The surface that this nanobody covers on CutA, a divalent-cation tolerance protein from Hyphomonadaceae, is built from two helices and the loops that follow them. Nonpolar side chains fill its middle, and charged residues lie around the rim.

Target sequence: MTELLLIRVNCPTQELAYRLAEATVDGRLAACANIEGPIRTIYRWEGKLARDEEYVLWLKATEELWPDLETLIIALHPADTPAILAFPIANAPEKFAKWVKGEVSVS

Starting nanobody: QLQLVESGGGLVQAGGSMRLSCAASGFTLNLYAGWHRQAPGKQRELVAKITRTKTSYDDSVKGRFTISRDNTKNTVYLQMNSLKVEDTAVYYCAALELRDGRYDVYWGQGTQVTVSS

Co-folded model of the target and the binder:
Amino acid sequence: MTELLLIRVNCPTQELAYRLAEATVDGRLAACANIEGPIRTIYRWEGKLARDEEYVLWLKATEELWPDLETLIIALHPADTPAILAFPIANAPEKFAKWVKGEVSVS
Amino acid sequence: QLQLVESGGGLVQAGGSMRLSCAASGFTLNLYAGWHRQAPGKQRELVAKITRTKTSYDDSVKGRFTISRDNTKNTVYLQMNSLKVEDTAVYYCAALELRDGRYDVYWGQGTQVTVSS
Repeated sequence: MTELLLIRVNCPTQELAYRLAEATVDGRLAACANIEGPIRTIYRWEGKLARDEEYVLWLKATEELWPDLETLIIALHPADTPAILAFPIANAPEKFAKWVKGEVSVS
Repeated sequence: QLQLVESGGGLVQAGGSMRLSCAASGFTLNLYAGWHRQAPGKQRELVAKITRTKTSYDDSVKGRFTISRDNTKNTVYLQMNSLKVEDTAVYYCAALELRDGRYDVYWGQGTQVTVSS
């Protein structure tokens, strides 16, 4: 068990994805961020099929800082209930795991 | 130095009302404040949030709870009306401060709200 998290956040705009990436990394809540997009999002809304264009933010982080990280993302995200998923990282090379843990801090 | 302190919790009968307070010291509550709750055996969940321009609520409390801010007292409130037994939880305040281009997250210690039937 690595104590690491891979976190995926759906962002309605590229601007938000960049803002969250900078806020989380500069705040030492995530070690790094990757931004993908645009992606096509399909979902049901009020009984009908909806289609949107979104951006995906990926963060390398730790279980310890999850409450702070979630709070920051919720605070800056325009949605009432943002799509945030945290995936435990089962395995990672030791040097990479140490780097991630070293880049984040509780403050 | 920098902290959030919740107050106002306690025991209340179903159908009653209660107001929680979250006072900040050492920084200004201007950007974001949110009320979260954690019921026994459940994950902590966002109940209400307030930003510079907007408030929003979880569907389970919409129409019953109101979040507000008093900048002169540097305090955020959660007015809870028509309380239900399922509202029983520890309520936590969270806030953001922007300092030198960097966001810091603060949490209070929590205040217990118990709604009896």

Each chain is numbered sequentially, without an antibody scheme. On the target, the main helix runs from P67 to L76 and leads into a loop, H77 to D80, while the second helix contributes R19, A23, D26 and G27. The starting binder meets the main helix with Y32 in CDR1, L96 and V105 in CDR3, and the framework residues L46 and W107. Its CDR2 reaches the loop through K49, and its CDR3 reaches the second helix through R102 and Y103.

Nothing here is measured in a lab: both structures and outcomes come from a prediction model. Each variant makes one change to the best design so far, the incumbent, and is compared with it.

The model's output for Y32D is severely impaired binding. In the starting design, this CDR1 tyrosine rests against target I74 and A75. With aspartate, the model cannot place the binder reliably, so there are no new contacts to read. A likely explanation is that a short, charged side chain covers this nonpolar patch poorly and is costly to take out of water. The starting design remains the incumbent.

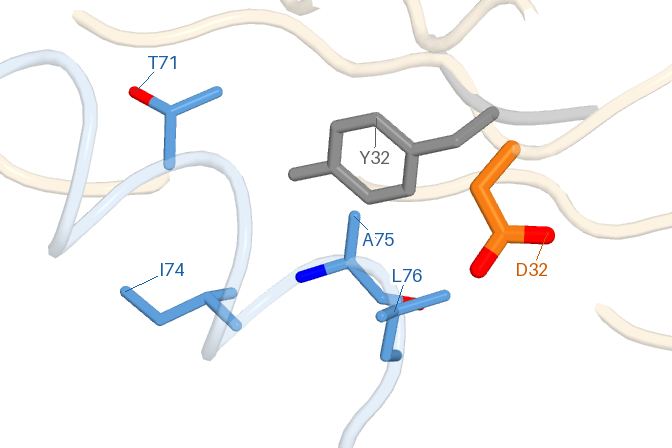
Y32D near target T71, I74, A75 and L76, with the old side chain in gray, the new one in orange and target residues in blue. Throughout, dashed lines are the polar contacts of just the one model drawn; the discussion ignores those that don't recur across predictions.

In silico, T51K should raise affinity greatly. The threonine, in CDR2, has no consistent contact with the target. Lysine reaches across target A75 and hydrogen-bonds to the backbone of I74 and H77, while binder K49 gains a salt bridge to target D80. Backbone carbonyls at the C-terminal end of a helix often lack partners, and a long, flexible side chain tipped with a positive charge probably suits them well. This variant becomes the incumbent.

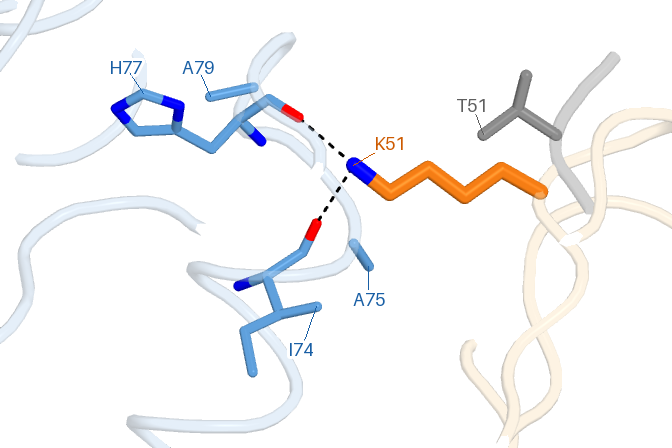
T51K beside target I74, A75, H77 and A79.

The binder with R102Y is predicted to underperform the incumbent. At this CDR3 position, both arginine and tyrosine lie against target D26, so the contacts alone do not explain the difference. Charge may: arginine can attract the aspartate even without a steady salt bridge, whereas tyrosine is neutral. R102 stays.

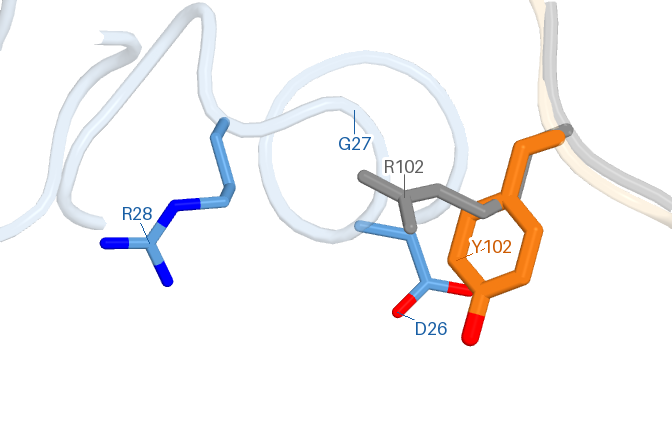
R102Y with target D26, G27 and R28.

For V105K, the model reports much weaker binding. The CDR3 valine sits against target D68 and T71 on the main helix, and the lysine variant yields no trustworthy arrangement of the complex. A lysine near an aspartate looks attractive on paper, but this spot may need a compact nonpolar group more than a complementary charge. The change is dropped.

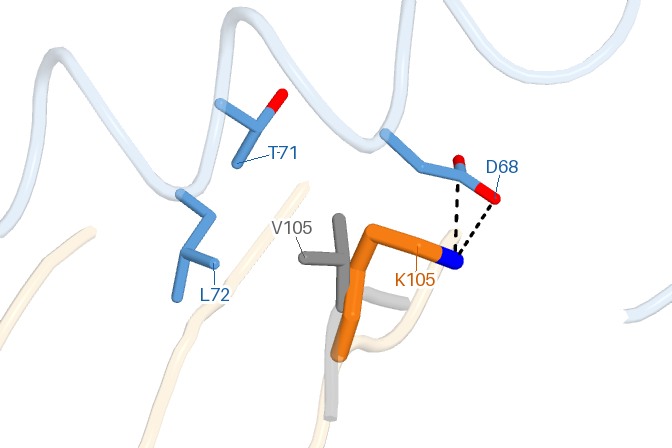
V105K next to target D68, T71 and L72.

By computation, Y32P should lower affinity sharply. The incumbent's tyrosine spans target T71, I74 and A75, while the proline variant has no dependable placement. Proline removes the aromatic ring and also restricts the backbone, so lost packing, a distorted CDR1 or both could be responsible. The tyrosine is retained.

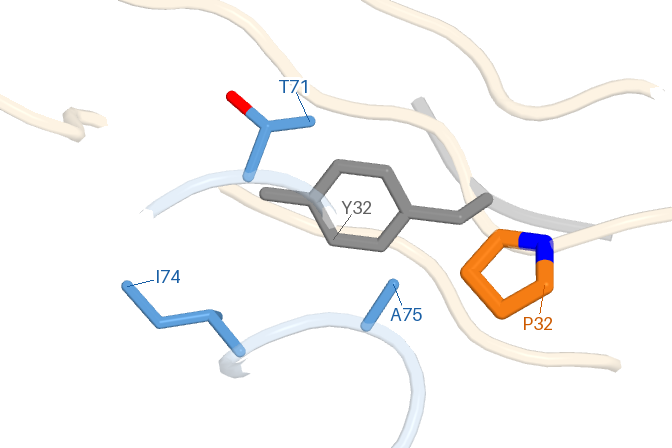
Y32P with target T71, I74 and A75.

The binder carrying K51S falls short of the incumbent in the prediction. Serine keeps neither the hydrogen bonds to the backbone of target I74 and H77 nor the contact with A75, presumably because it is too short. Target D80 also loses its salt bridge with binder K49 and its hydrogen bond with binder S56. This suggests that K51, which is kept, helps hold its CDR2 neighbours against the loop.

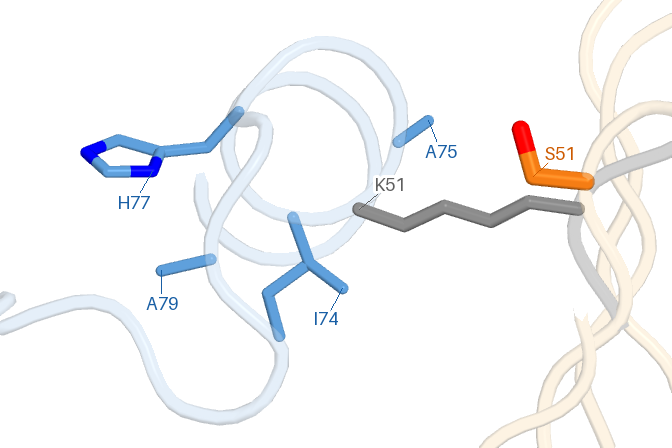
K51S near target I74, A75, H77 and A79.

The model's verdict on A94T is essentially unaltered binding. Alanine, at the base of CDR3, only grazes target T71, whereas threonine presses against it and forms a hydrogen bond. An added hydrogen bond need not be a net gain, since both partners give up bonds to water to make it, and that trade may be about even here. The incumbent keeps A94.

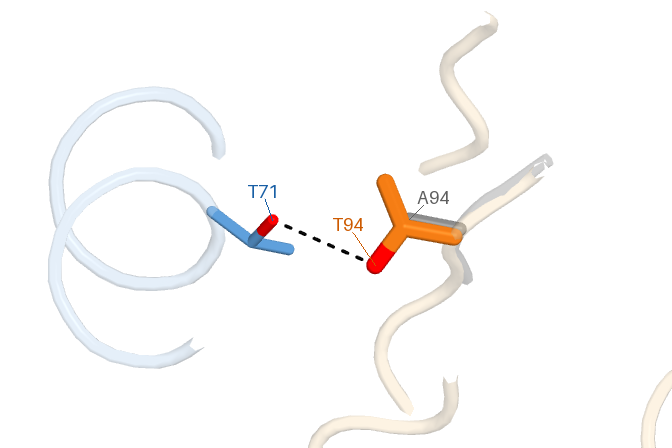
A94T beside target T71.

In silico, L96I should increase affinity. Leucine at this CDR3 position touches target L72, and isoleucine touches both L72 and A75. The two side chains have the same size and similar hydrophobicity, so the gain probably comes from shape: branching closer to the backbone seems to fit this nonpolar face of the helix better. The new incumbent carries T51K/L96I.

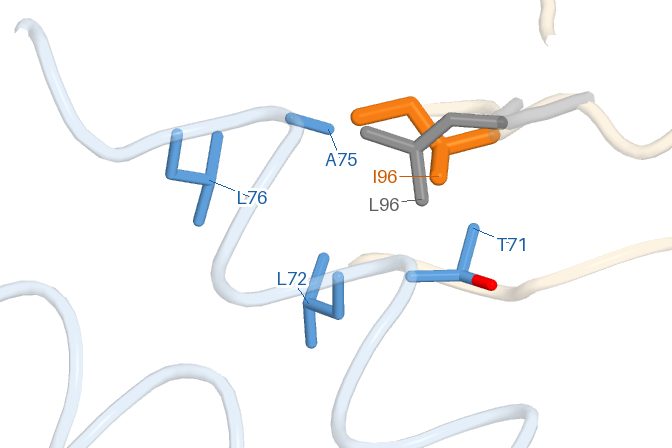
L96I among target T71, L72, A75 and L76.

With K51V, the binder is expected to fall far behind the incumbent. Valine still touches target A75, but its side chain cannot hydrogen-bond to the backbone of I74 and H77. Binder K49 also loses its backbone hydrogen bond and salt bridge to target D80, and binder Y32 loses contact with target I74. A new contact between binder I96 and target T71 apparently does little to compensate, and the lysine stays.

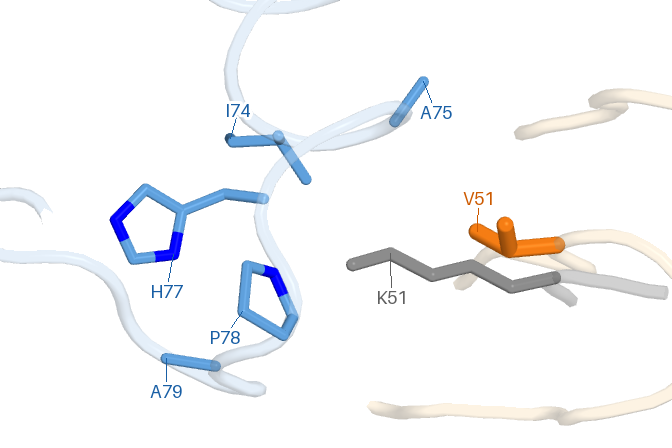
K51V with target I74, A75, H77, P78 and A79.

Modelling D104Y gives improved binding. Neither aspartate nor tyrosine at this CDR3 position touches the target consistently, and the only other difference is that binder K51 loses its packing against target I74 while keeping its hydrogen bonds. The contacts therefore do not explain the gain. An effect on the shape of CDR3 is conceivable, as is relief from placing a negative charge near a site with several aspartates. The incumbent is now T51K/L96I/D104Y.

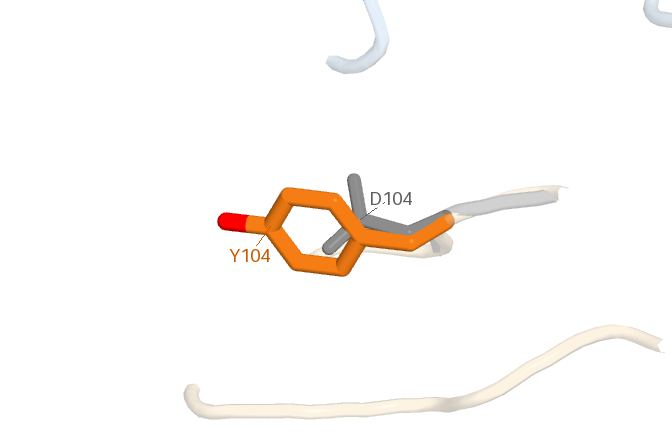
D104Y, with no target residue close enough to be drawn.

According to the calculation, K51Y should reduce affinity substantially. Tyrosine lies against target A75 and L76 but does not reproduce lysine's hydrogen bonds to the backbone. Binder I96 picks up target T71, yet binder Y32 and L46 both lose target I74, and binder K49 loses its bond to the backbone of target D80. Length alone seems insufficient here, and the rigid ring may unsettle the surrounding interface. The change is discarded.

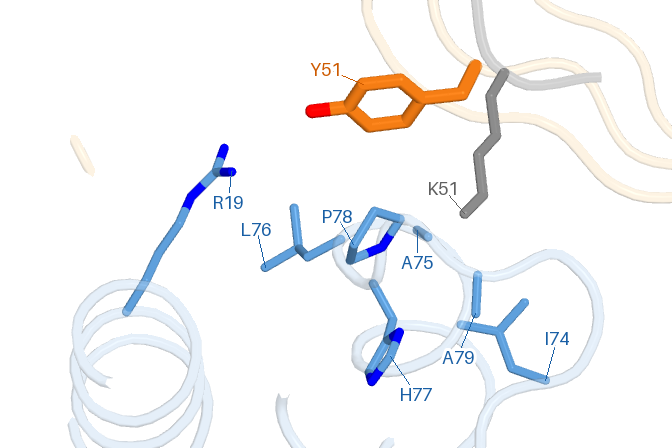
K51Y with target R19 and the stretch from I74 to A79.

The binder with V105K, this time built on T51K/L96I/D104Y, is predicted to trail the incumbent by a wide margin. Here the new contacts can be read: lysine touches target L29 and D68 and forms a salt bridge with D68, but gives up valine's contact with T71. Binder I96 gains that target threonine, while binder R102 loses its packing against target D26 and G27 and its hydrogen bond to the D26 backbone. Making room for the lysine appears to cost more than its salt bridge returns, so V105 remains.

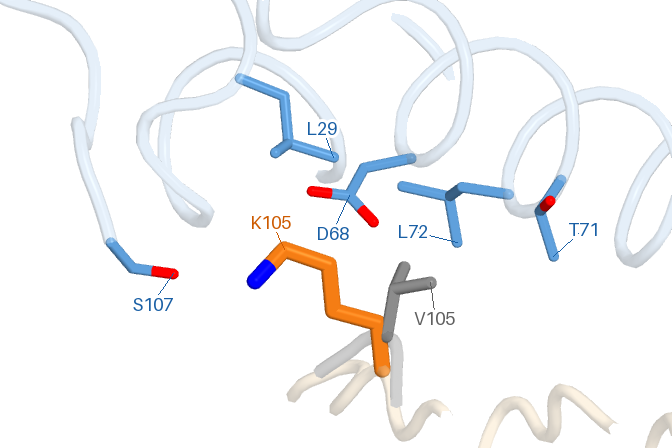
V105K among target L29, D68, T71, L72 and S107.

For A94K, the computed result is greatly impaired binding. The alanine makes only glancing contact with target T71, and with lysine the model finds no convincing way to seat the binder. A residue that hardly touches the target can still have little space around it. This position seems to have room for threonine but not for a long, charged chain. Alanine is kept.

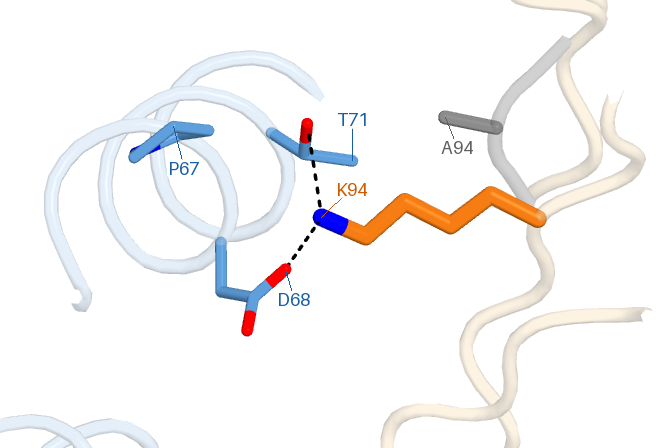
A94K near target P67, D68 and T71.

In silico, K49Y should lower affinity. Like the CDR2 lysine it replaces, tyrosine contacts target I74 and hydrogen-bonds to the backbone of D80, but it cannot form the salt bridge. Binder K54 now meets target D80 and makes a salt bridge of its own, binder I96 gains target T71, and binder Y32 loses target I74. The substitute ion pair may be less well placed, or the ring may disturb the packing nearby. K49 stays.

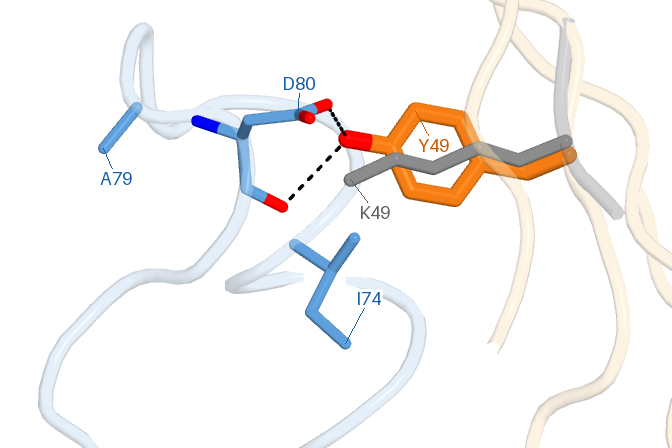
K49Y beside target I74, A79 and D80.

The binder with Y32N is modelled as far weaker than the incumbent. Where tyrosine covers target T71, I74 and A75, asparagine reaches only A75. Binder S56 also loses its hydrogen bond to target D80, although binder I96 gains contact with target T71. Asparagine has neither aspartate's charge nor proline's rigidity, so the loss of the broad ring is the simplest explanation for all three results. Y32 is retained.

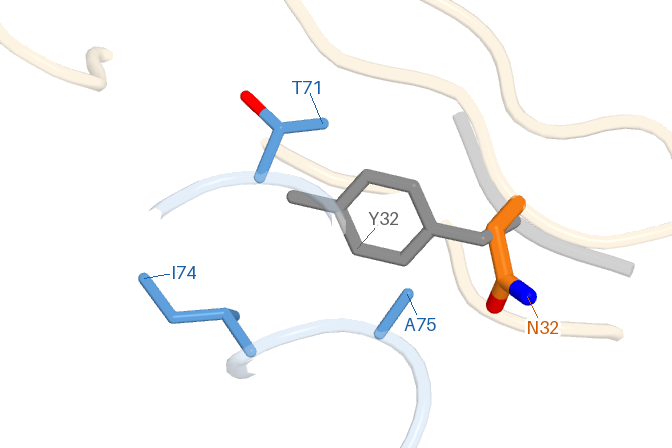
Y32N next to target T71, I74 and A75.

The model's output for G101E is roughly unchanged binding. Glycine and glutamate alike only brush target D26 from this CDR3 position. The added side chain probably points into solvent, where its bulk and charge matter little. The change is not carried forward.

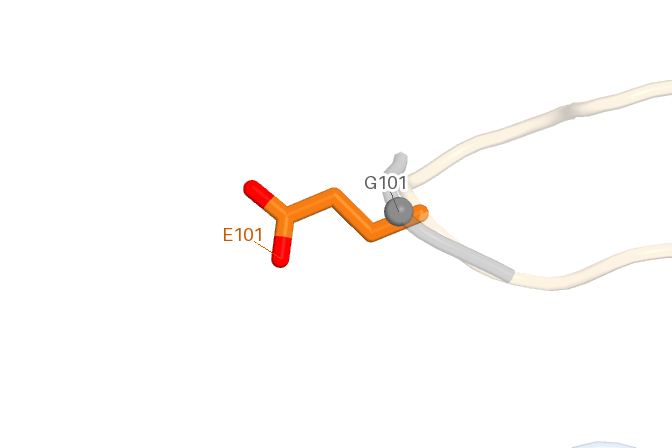
G101E, with no target residue near enough to appear.

By computation, V105T should decrease affinity. Threonine keeps valine's contact with target D68 but loses T71. Binder I96 gains contact with target T71, and binder R102 loses target G27. Because threonine has nearly the shape of valine, with a hydroxyl in place of a methyl, the comparison suggests that nonpolar character matters here as well as size. The incumbent stands.

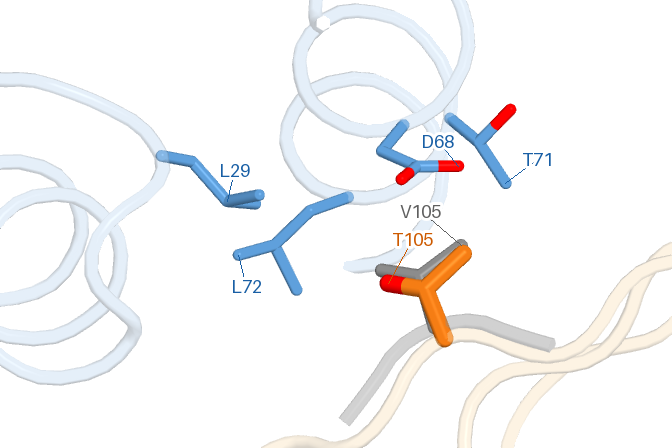
V105T with target L29, D68, T71 and L72.

The best design overall is T51K/L96I/D104Y. It is predicted to bind far better than the starting nanobody, and its interface is modelled with confidence.

Final sequence: QLQLVESGGGLVQAGGSMRLSCAASGFTLNLYAGWHRQAPGKQRELVAKIKRTKTSYDDSVKGRFTISRDNTKNTVYLQMNSLKVEDTAVYYCAAIELRDGRYYVYWGQGTQVTVSS

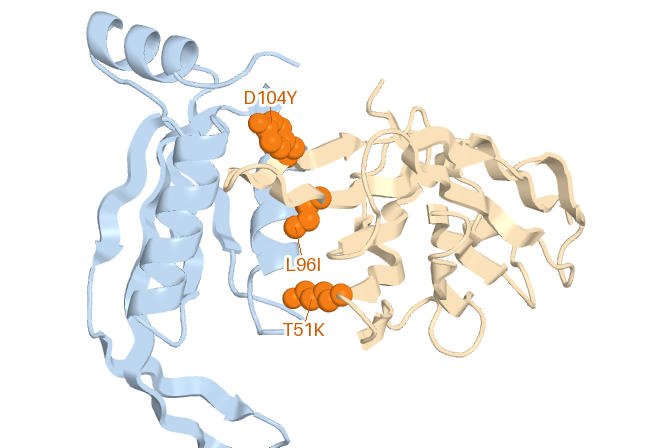
The whole final complex, with the target in pale blue, the binder in pale orange and the side chains that differ from the start as orange spheres.

The predictions favor a binder that covers the target's main helix with closely fitting, largely nonpolar side chains. That means a broad ring such as tyrosine at binder position 32, over target T71, I74 and A75; isoleucine in preference to leucine at 96, against target L72 and A75; and a compact valine at 105, beside target D68 and T71. Binder L46, Y103 and W107 extend this surface, with Y103 hydrogen-bonding to target R19 and W107 to target D68, though no variant tests their importance.

Around the rim, the predictions favor long, positively charged side chains. Lysine at binder position 51 gives the largest computed gain and is the only residue tried there that bonds to the target backbone at I74 and H77. Binder K49 pairs with target D80, supported by binder S56, and binder R102 pairs with target D26. Tyrosine is preferred to aspartate at binder position 104 for reasons the contacts leave open, while 101 tolerates glutamate and 94 accepts alanine or threonine.

The binder changes to avoid, on these predictions, are removing the ring at 32, giving up the positive side chains at 49, 51 or 102, making 105 polar or charged, and placing a lysine at 94. A new hydrogen bond or salt bridge should always be weighed against the contacts that are lost around it.